Nanobody design against the transcriptional repressor of PBSX genes

Target, the transcriptional repressor of PBSX genes from Bacillales (possibly one domain): MSFGKRLRSLRINKKLSQEELAKTLGLNRSTLARYELENTQPDYETLTKMADFFQVTTDYILGRVDDETTQLSISFSHGGEELTEDEKAHLEQELKKYRELKERFFHEKLRE

Starting nanobody, numbered sequentially along its chain: EVQLVESGGGLVQAGGSLRLSCVASGITIRNIPMAWYRQPPGNERDWVATIMVRTTVYADSVKGRFTVSRDNAKNTLYLQMNSLEPEDTATYYCWDISRKIWGQGTLVTVSS

Here is the predicted structure of the unmutated complex.
């Protein structure tokens, strides 16, 4: 899905007019309309504001990821068994590194 | 039974300062976008500022003079207004963007 279509879908799901969303983000309505029509692209600062407002990633708004990012988040919420074995191995290794750092603080604060 | 209650309005001389409060009950405002609007006498409501999780956006007419902040422990939204001008005279409202709930408003009158 393209950036303009995703922006429009996010806005409609919040039940906001173009004018309401533009005001909320500090934009002119005509500028927002051009973004949804894909006649103009937002700068990074504007894109970051959009992501913050809609509580989604910038990759999602840009169309770099599809509903797969939502499914990945849902998988973690629903137990996380939808990852491949290779992905699980990599994530477990990174989590192990993180837990090793946290163990220093455990030894200082926790008693068995 | 969500309620938003603004307070802190009053009469102030041009160049003066006021701090408005918006106390929320029935919802936690920590992670939701909130906004301040104002309605000058005889005019439509106009956007002032939006506070999101990580960013805050201001209307050009108030940039550098107004500051929005949030006290999560008191579940309260603030609007600090400095260098007030007669055109800032309005009833000020806080607004829950997602639920489309307005507060009752608090009147600010700036005398010349």

All structures and binding changes here are computed, not measured.

1. The binder's Val53, in CDR2, hydrogen-bonds through its backbone to target Asp52. Lys100, in CDR3, bonds to the target's Lys15 backbone and forms a salt bridge with Glu20. What is the predicted binding consequence of V53K/K100E? Result: Decline, and a large one. No reliable pose emerges. Glutamate may repel Glu20, but either mutation could be responsible, and the starting design remains the incumbent.

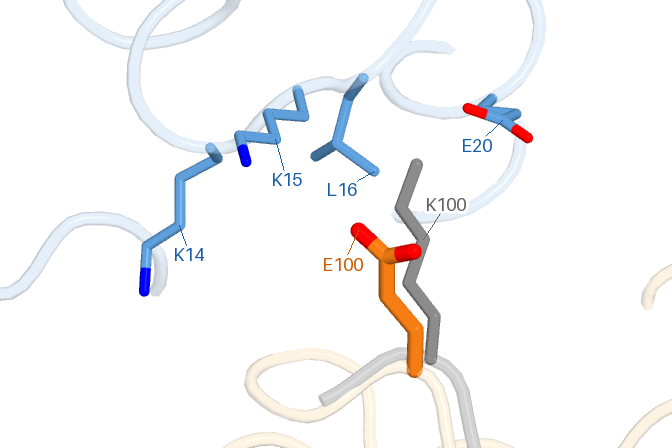
K100E laid onto the earlier pose near target Lys14, Lys15, Leu16 and Glu20, with the old side chain gray, the new orange and target residues blue. Only one of the repeated predictions is pictured each time, with dashes for its possible hydrogen bonds; the discussion ignores those that don't recur across predictions.

2. The binder's Arg54, in CDR2, rests against target Asp52 and bonds to it through the backbone, while Ile97, in CDR3, touches Leu16 and Phe53. Does R54S/I97L favour or disfavour binding? Result: It strongly disfavours predicted binding. The nanobody cannot be placed confidently. Serine may offer too little surface, or leucine's different branching may fit poorly.

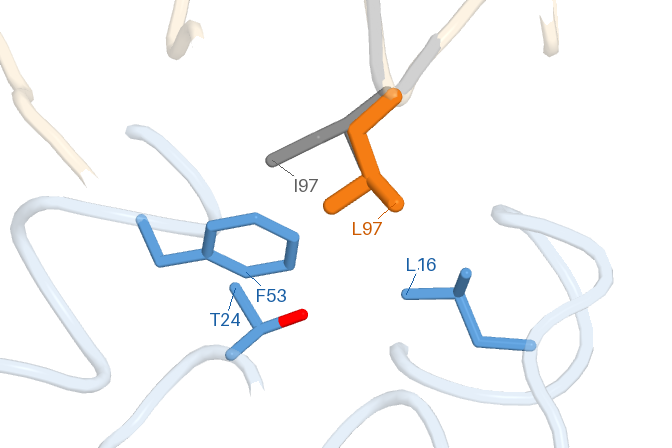
I97L laid onto the earlier pose near target Leu16, Thr24 and Phe53.

3. The binder's Ser98, in CDR3, hydrogen-bonds to target Lys14. Is S98D bad news for binding? Result: No, the prediction is good news, and this candidate becomes the incumbent. Asp98 forms a salt bridge with Lys14, so complementary charge probably explains the gain. The binder's Thr55 and Val57 also settle against Asp52 and Lys49, respectively.

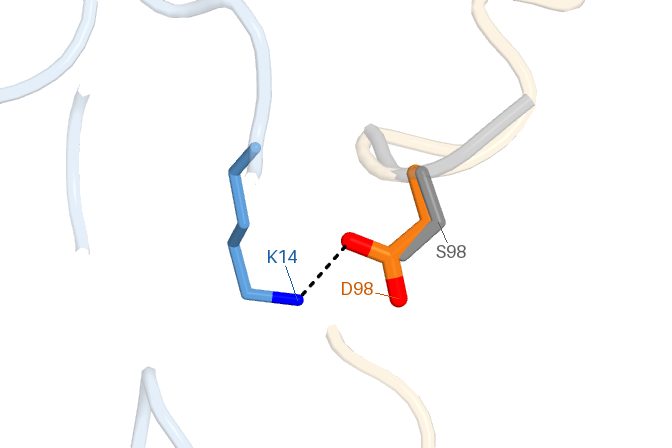
S98D beside target Lys14.

4. The binder's Asn31, in CDR1, only grazes target Gln55. What, is the expected effect of N31G on binding? Result: None. Glycine makes no lasting contact, and there was apparently little to lose. The incumbent stays.

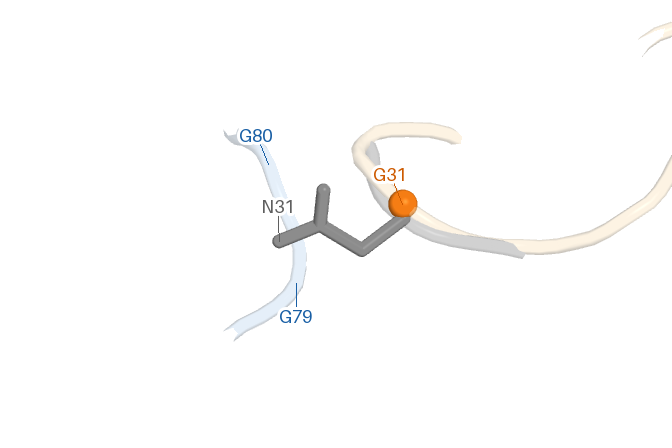
N31G near target Gly79 and Gly80, with the old binder laid onto the new pose.

5. The binder's Pro33, in CDR1, lies against target Phe53. Thr55, in CDR2, touches Lys49 and Asp52, bonding to the latter through both backbone and side chain. Does P33N/T55S help or hinder binding? Result: It is predicted to help, and both mutations enter the incumbent. Asn33 still touches Phe53 and adds a hydrogen bond to its backbone, which proline cannot donate. Ser55 keeps both bonds but sheds the packing. The new bond may outweigh the loss of Val53's backbone bond and Lys100's salt bridge, though neither mutation is tested alone.

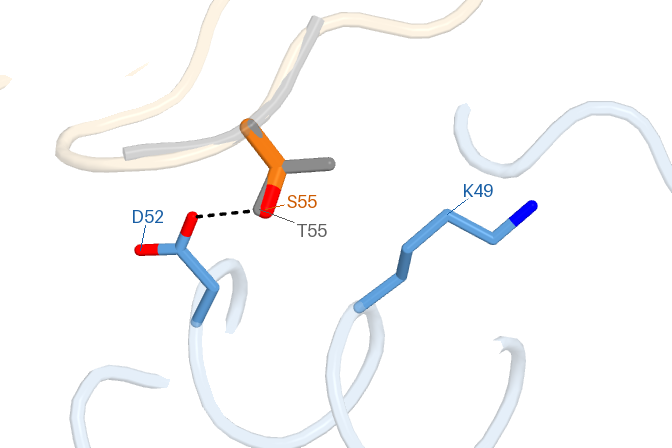
T55S beside target Lys49 and Asp52, with the old binder laid onto the new pose.

6. The binder's Arg30, in CDR1, has no consistent target contact, while Arg54 holds target Asp52. Is R30K/R54K bad news? Result: Neither good nor bad for predicted binding, so the incumbent stands. Lys30 remains unengaged, and Lys54 reproduces arginine's contacts, as might be expected of another long, positive side chain.

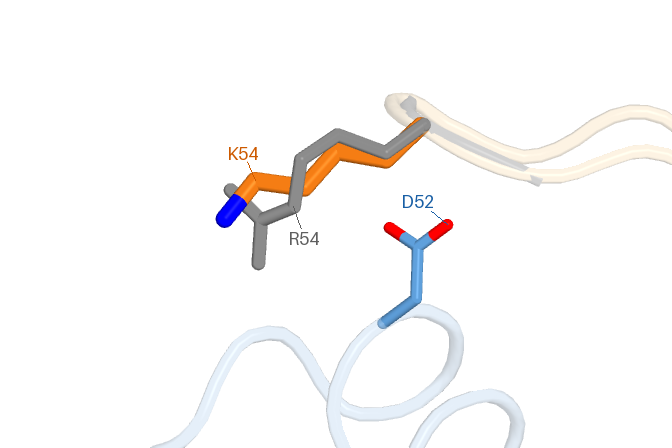
R54K beside target Asp52.

7. The binder's Asn31 now bonds through its backbone to target Gln55, as Arg54 does to Asp52. Which word describes the predicted consequence of N31W/R54L? Result: Decline. Both positions keep their contacts and Val53 regains its backbone bond, but the pose moves. Tryptophan's bulk or the loss of positive charge near Asp52 could be the cost; the contacts do not settle it.

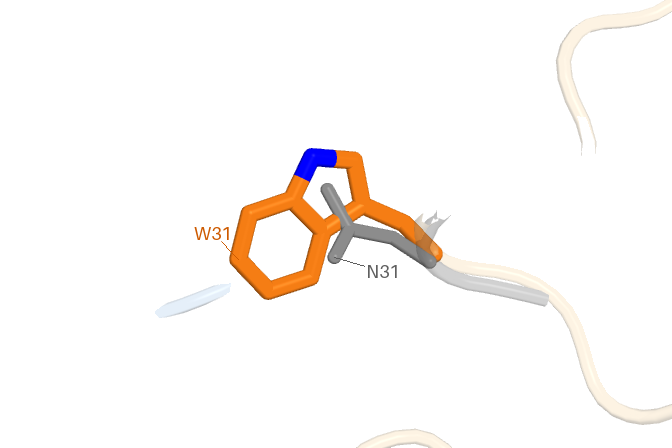
N31W, with the old binder laid onto the new pose and no target residue close enough to draw.

8. The binder's Ile97 sits against target Phe53. Does I97N favour or disfavour binding? Result: It disfavours predicted binding. Asn97 still reaches the ring, and the binder's Lys100 gains a bond to the Lys14 backbone. A polar amide is probably a poorer partner for this hydrophobic surface than isoleucine.

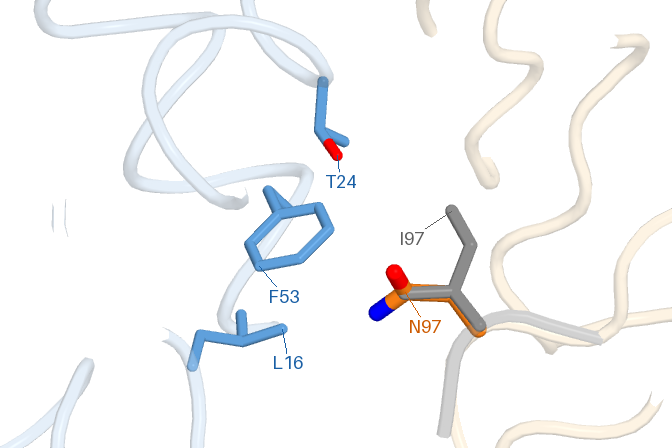
I97N among target Leu16, Thr24 and Phe53.

9. The binder's Arg54 still supplies packing and a backbone bond to target Asp52. Is R54K by itself bad news? Result: No, predicted binding is about the same, and the incumbent is kept. Lysine preserves both contacts, and the binder's Lys100 recovers its salt bridge with Glu20 without evident benefit. Arginine and lysine seem interchangeable here.

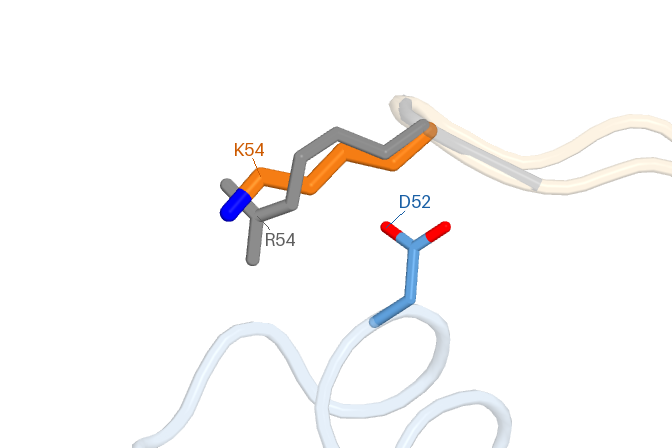
R54K next to target Asp52.

10. The binder's Val57, in CDR2, nestles against target Leu25 and Lys49, and Ile97 against Phe53. What does V57F/I97L do to predicted binding? Result: Decline, a steep one. No dependable pose is found. Phenylalanine may be too large for valine's space, but I97L also appeared in candidate 2, so leucine is equally suspect.

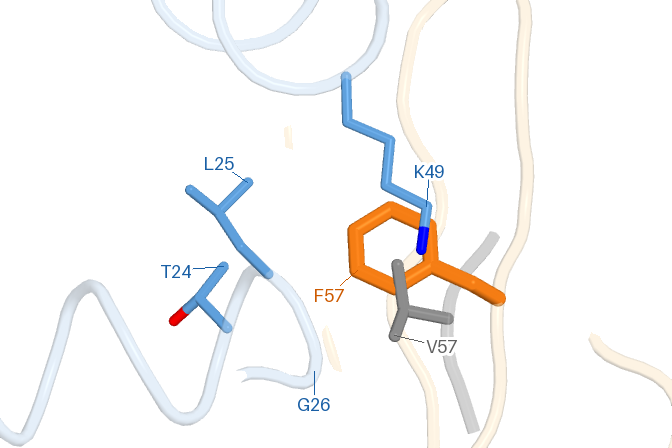
V57F near target Thr24, Leu25, Gly26 and Lys49.

11. The binder's Ile32, in CDR1, makes no persistent target contact, while Arg54 leans on target Asp52. Does I32E/R54K work for or against binding? Result: For it, by prediction, and the pair joins the incumbent. Lys54 keeps the same contacts, and the binder's Val53 bonds to Asp52 again. Because R54K alone changed little, the gain points to I32E, alone or in combination. Glu32 has no steady partner, however, so its contacts do not explain why.

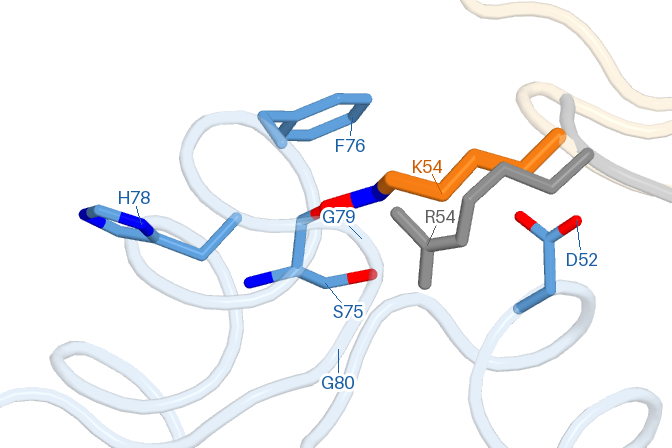
R54K with target Asp52, Ser75, Phe76 and His78.

12. The binder's Ile97 continues to cover target Phe53. Would I97T be bad news? Result: Yes, binding is predicted to weaken. Threonine branches like isoleucine and still touches the ring, but it is smaller and carries a hydroxyl. As with asparagine, reduced hydrophobic contact is the likely cost.

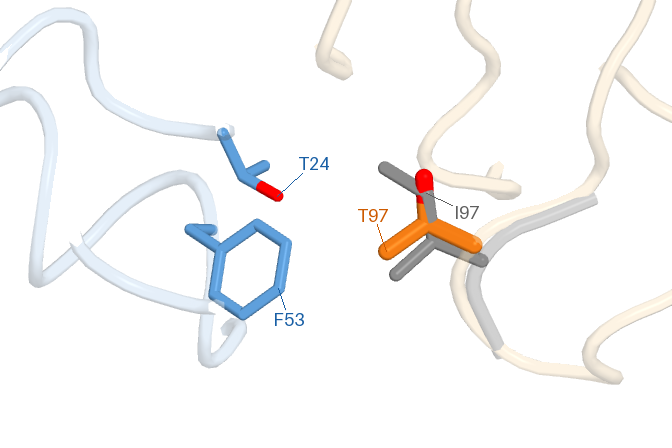
I97T beside target Thr24 and Phe53.

13. The binder's Thr50, in CDR2, fits against target Thr24 and hydrogen-bonds to its backbone. What verdict sums up the modelled effect of T50Q on binding? Result: Decline, by a wide margin. The complex has no trustworthy pose. Glutamine can also donate a hydrogen bond, but is probably too long for such a close approach.

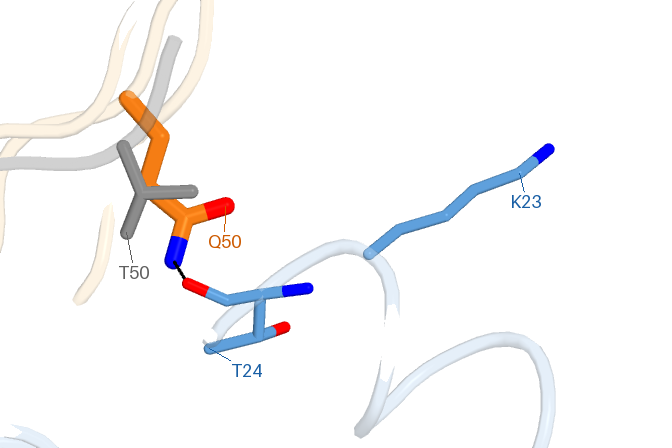
T50Q near target Lys23 and Thr24.

14. The binder's Val57 contacts target Leu25 and Lys49, and Ile97 contacts Phe53. Does V57Y/I97V favour or disfavour binding? Result: It heavily disfavours predicted binding. Tyr57 keeps Lys49 but loses Leu25, Val97 touches Thr24 as well as Phe53, and the binder shifts, giving up Val53's backbone bond. An aromatic ring at 57 may again be too bulky, although position 97 changes here too.

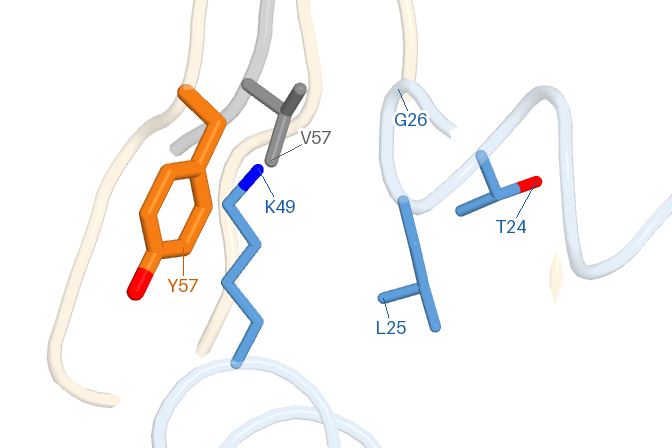
V57Y near target Thr24, Leu25, Gly26 and Lys49.

15. The binder's Asn33 touches target Phe53 and bonds to its backbone. Is N33R bad news? Result: Yes, very bad for predicted binding. Arginine retains both contacts but brings positive charge close to target Lys14, and repulsion is the likely penalty. The binder's Val57 also loses Leu25, while Val53 gains contact with Gln55 and Lys100 pairs with Glu20.

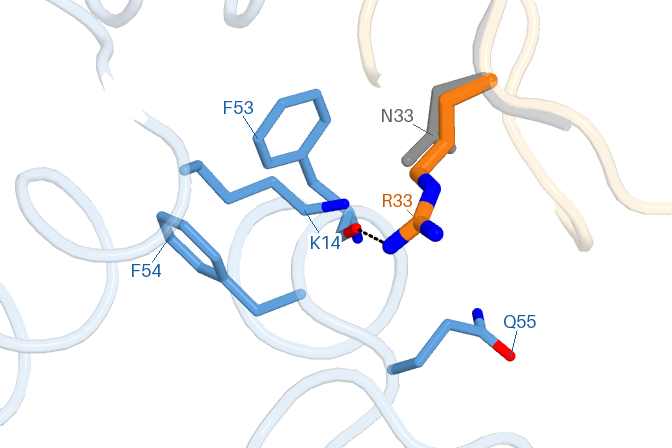
N33R near target Lys14, Phe53, Phe54 and Gln55, with the old binder laid onto the new pose.

16. The binder's Thr50 grips target Thr24, and Val53 makes its backbone bond to Asp52. What binding change is expected from T50S/V53D? Result: Decline. Ser50 preserves threonine's contacts, whereas Asp53 loses the bond and puts negative charge beside Asp52. The pose shifts: the binder's Met52 leaves Asp52, Ser55 moves against it, and Ile97 reaches Thr24. Repulsion seems the likelier cause, though serine is not tested separately.

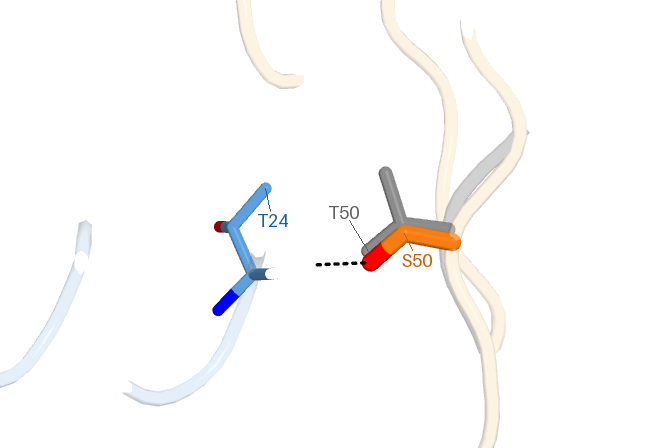
T50S beside target Thr24.

17. The binder's Thr50 bonds to the backbone of target Thr24, and Val57 lies against Leu25 and Lys49. Does T50Y/V57Q help or hinder binding? Result: It is predicted to hinder it greatly. No convincing pose remains. Both mutations enlarge compact side chains, so crowding is plausible and would fit candidate 13, but their effects cannot be separated.

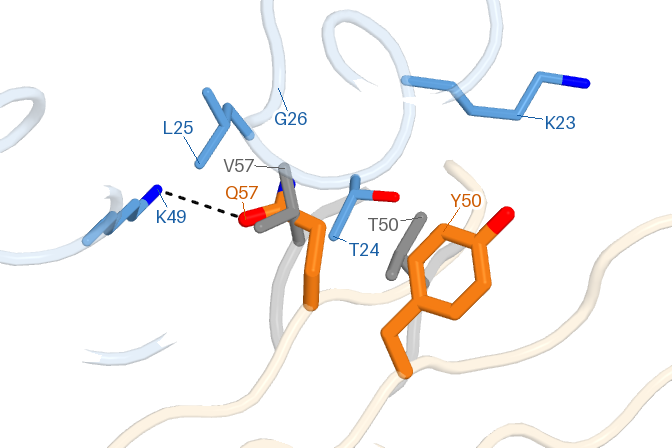
T50Y/V57Q near target Lys23, Thr24, Leu25, Gly26 and Lys49.

The best design is candidate 11, carrying I32E/P33N/R54K/T55S/S98D. It is predicted to bind far better than the starting nanobody, with moderate confidence in the modelled interface.

Final sequence: EVQLVESGGGLVQAGGSLRLSCVASGITIRNENMAWYRQPPGNERDWVATIMVKSTVYADSVKGRFTVSRDNAKNTLYLQMNSLEPEDTATYYCWDIDRKIWGQGTLVTVSS

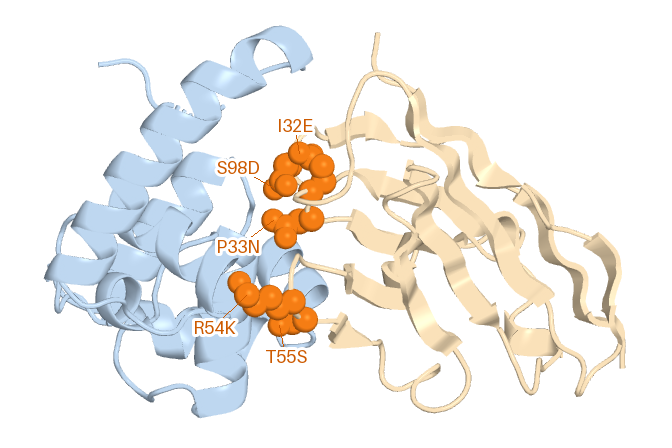
The final complex, with the target pale blue, the binder pale orange and the side chains that differ from the start as orange spheres.

What does this target want from a binder? The predictions favour a CDR2 that presents backbone hydrogen bonds to target Asp52 from positions 53 to 55, with lysine or arginine at 54 and a small hydroxyl side chain at 55. Target Phe53 is covered by the binder's Met52, Asn33 and Ile97. Position 97 prefers hydrophobic isoleucine to polar replacements, and asparagine at 33 adds a bond to the target backbone.

Target Lys14 favours an acidic partner at binder position 98, while the binder's Lys100 bonds to the backbone of Lys14 and Lys15. Compact Thr50 and Val57 suit the surface formed by target Thr24, Leu25 and Lys49, with the binder's framework Trp47 resting on Lys23, Thr24 and Gly26. Glutamate at binder position 32 also appears favourable, for reasons the contacts leave open.

The predictions argue against positive charge at 33 near target Lys14, polar residues at 97 and longer side chains at 50. On the weaker evidence of paired mutations, they also discourage either charge at 53, larger residues at 57, leucine at 97 and glutamate at 100.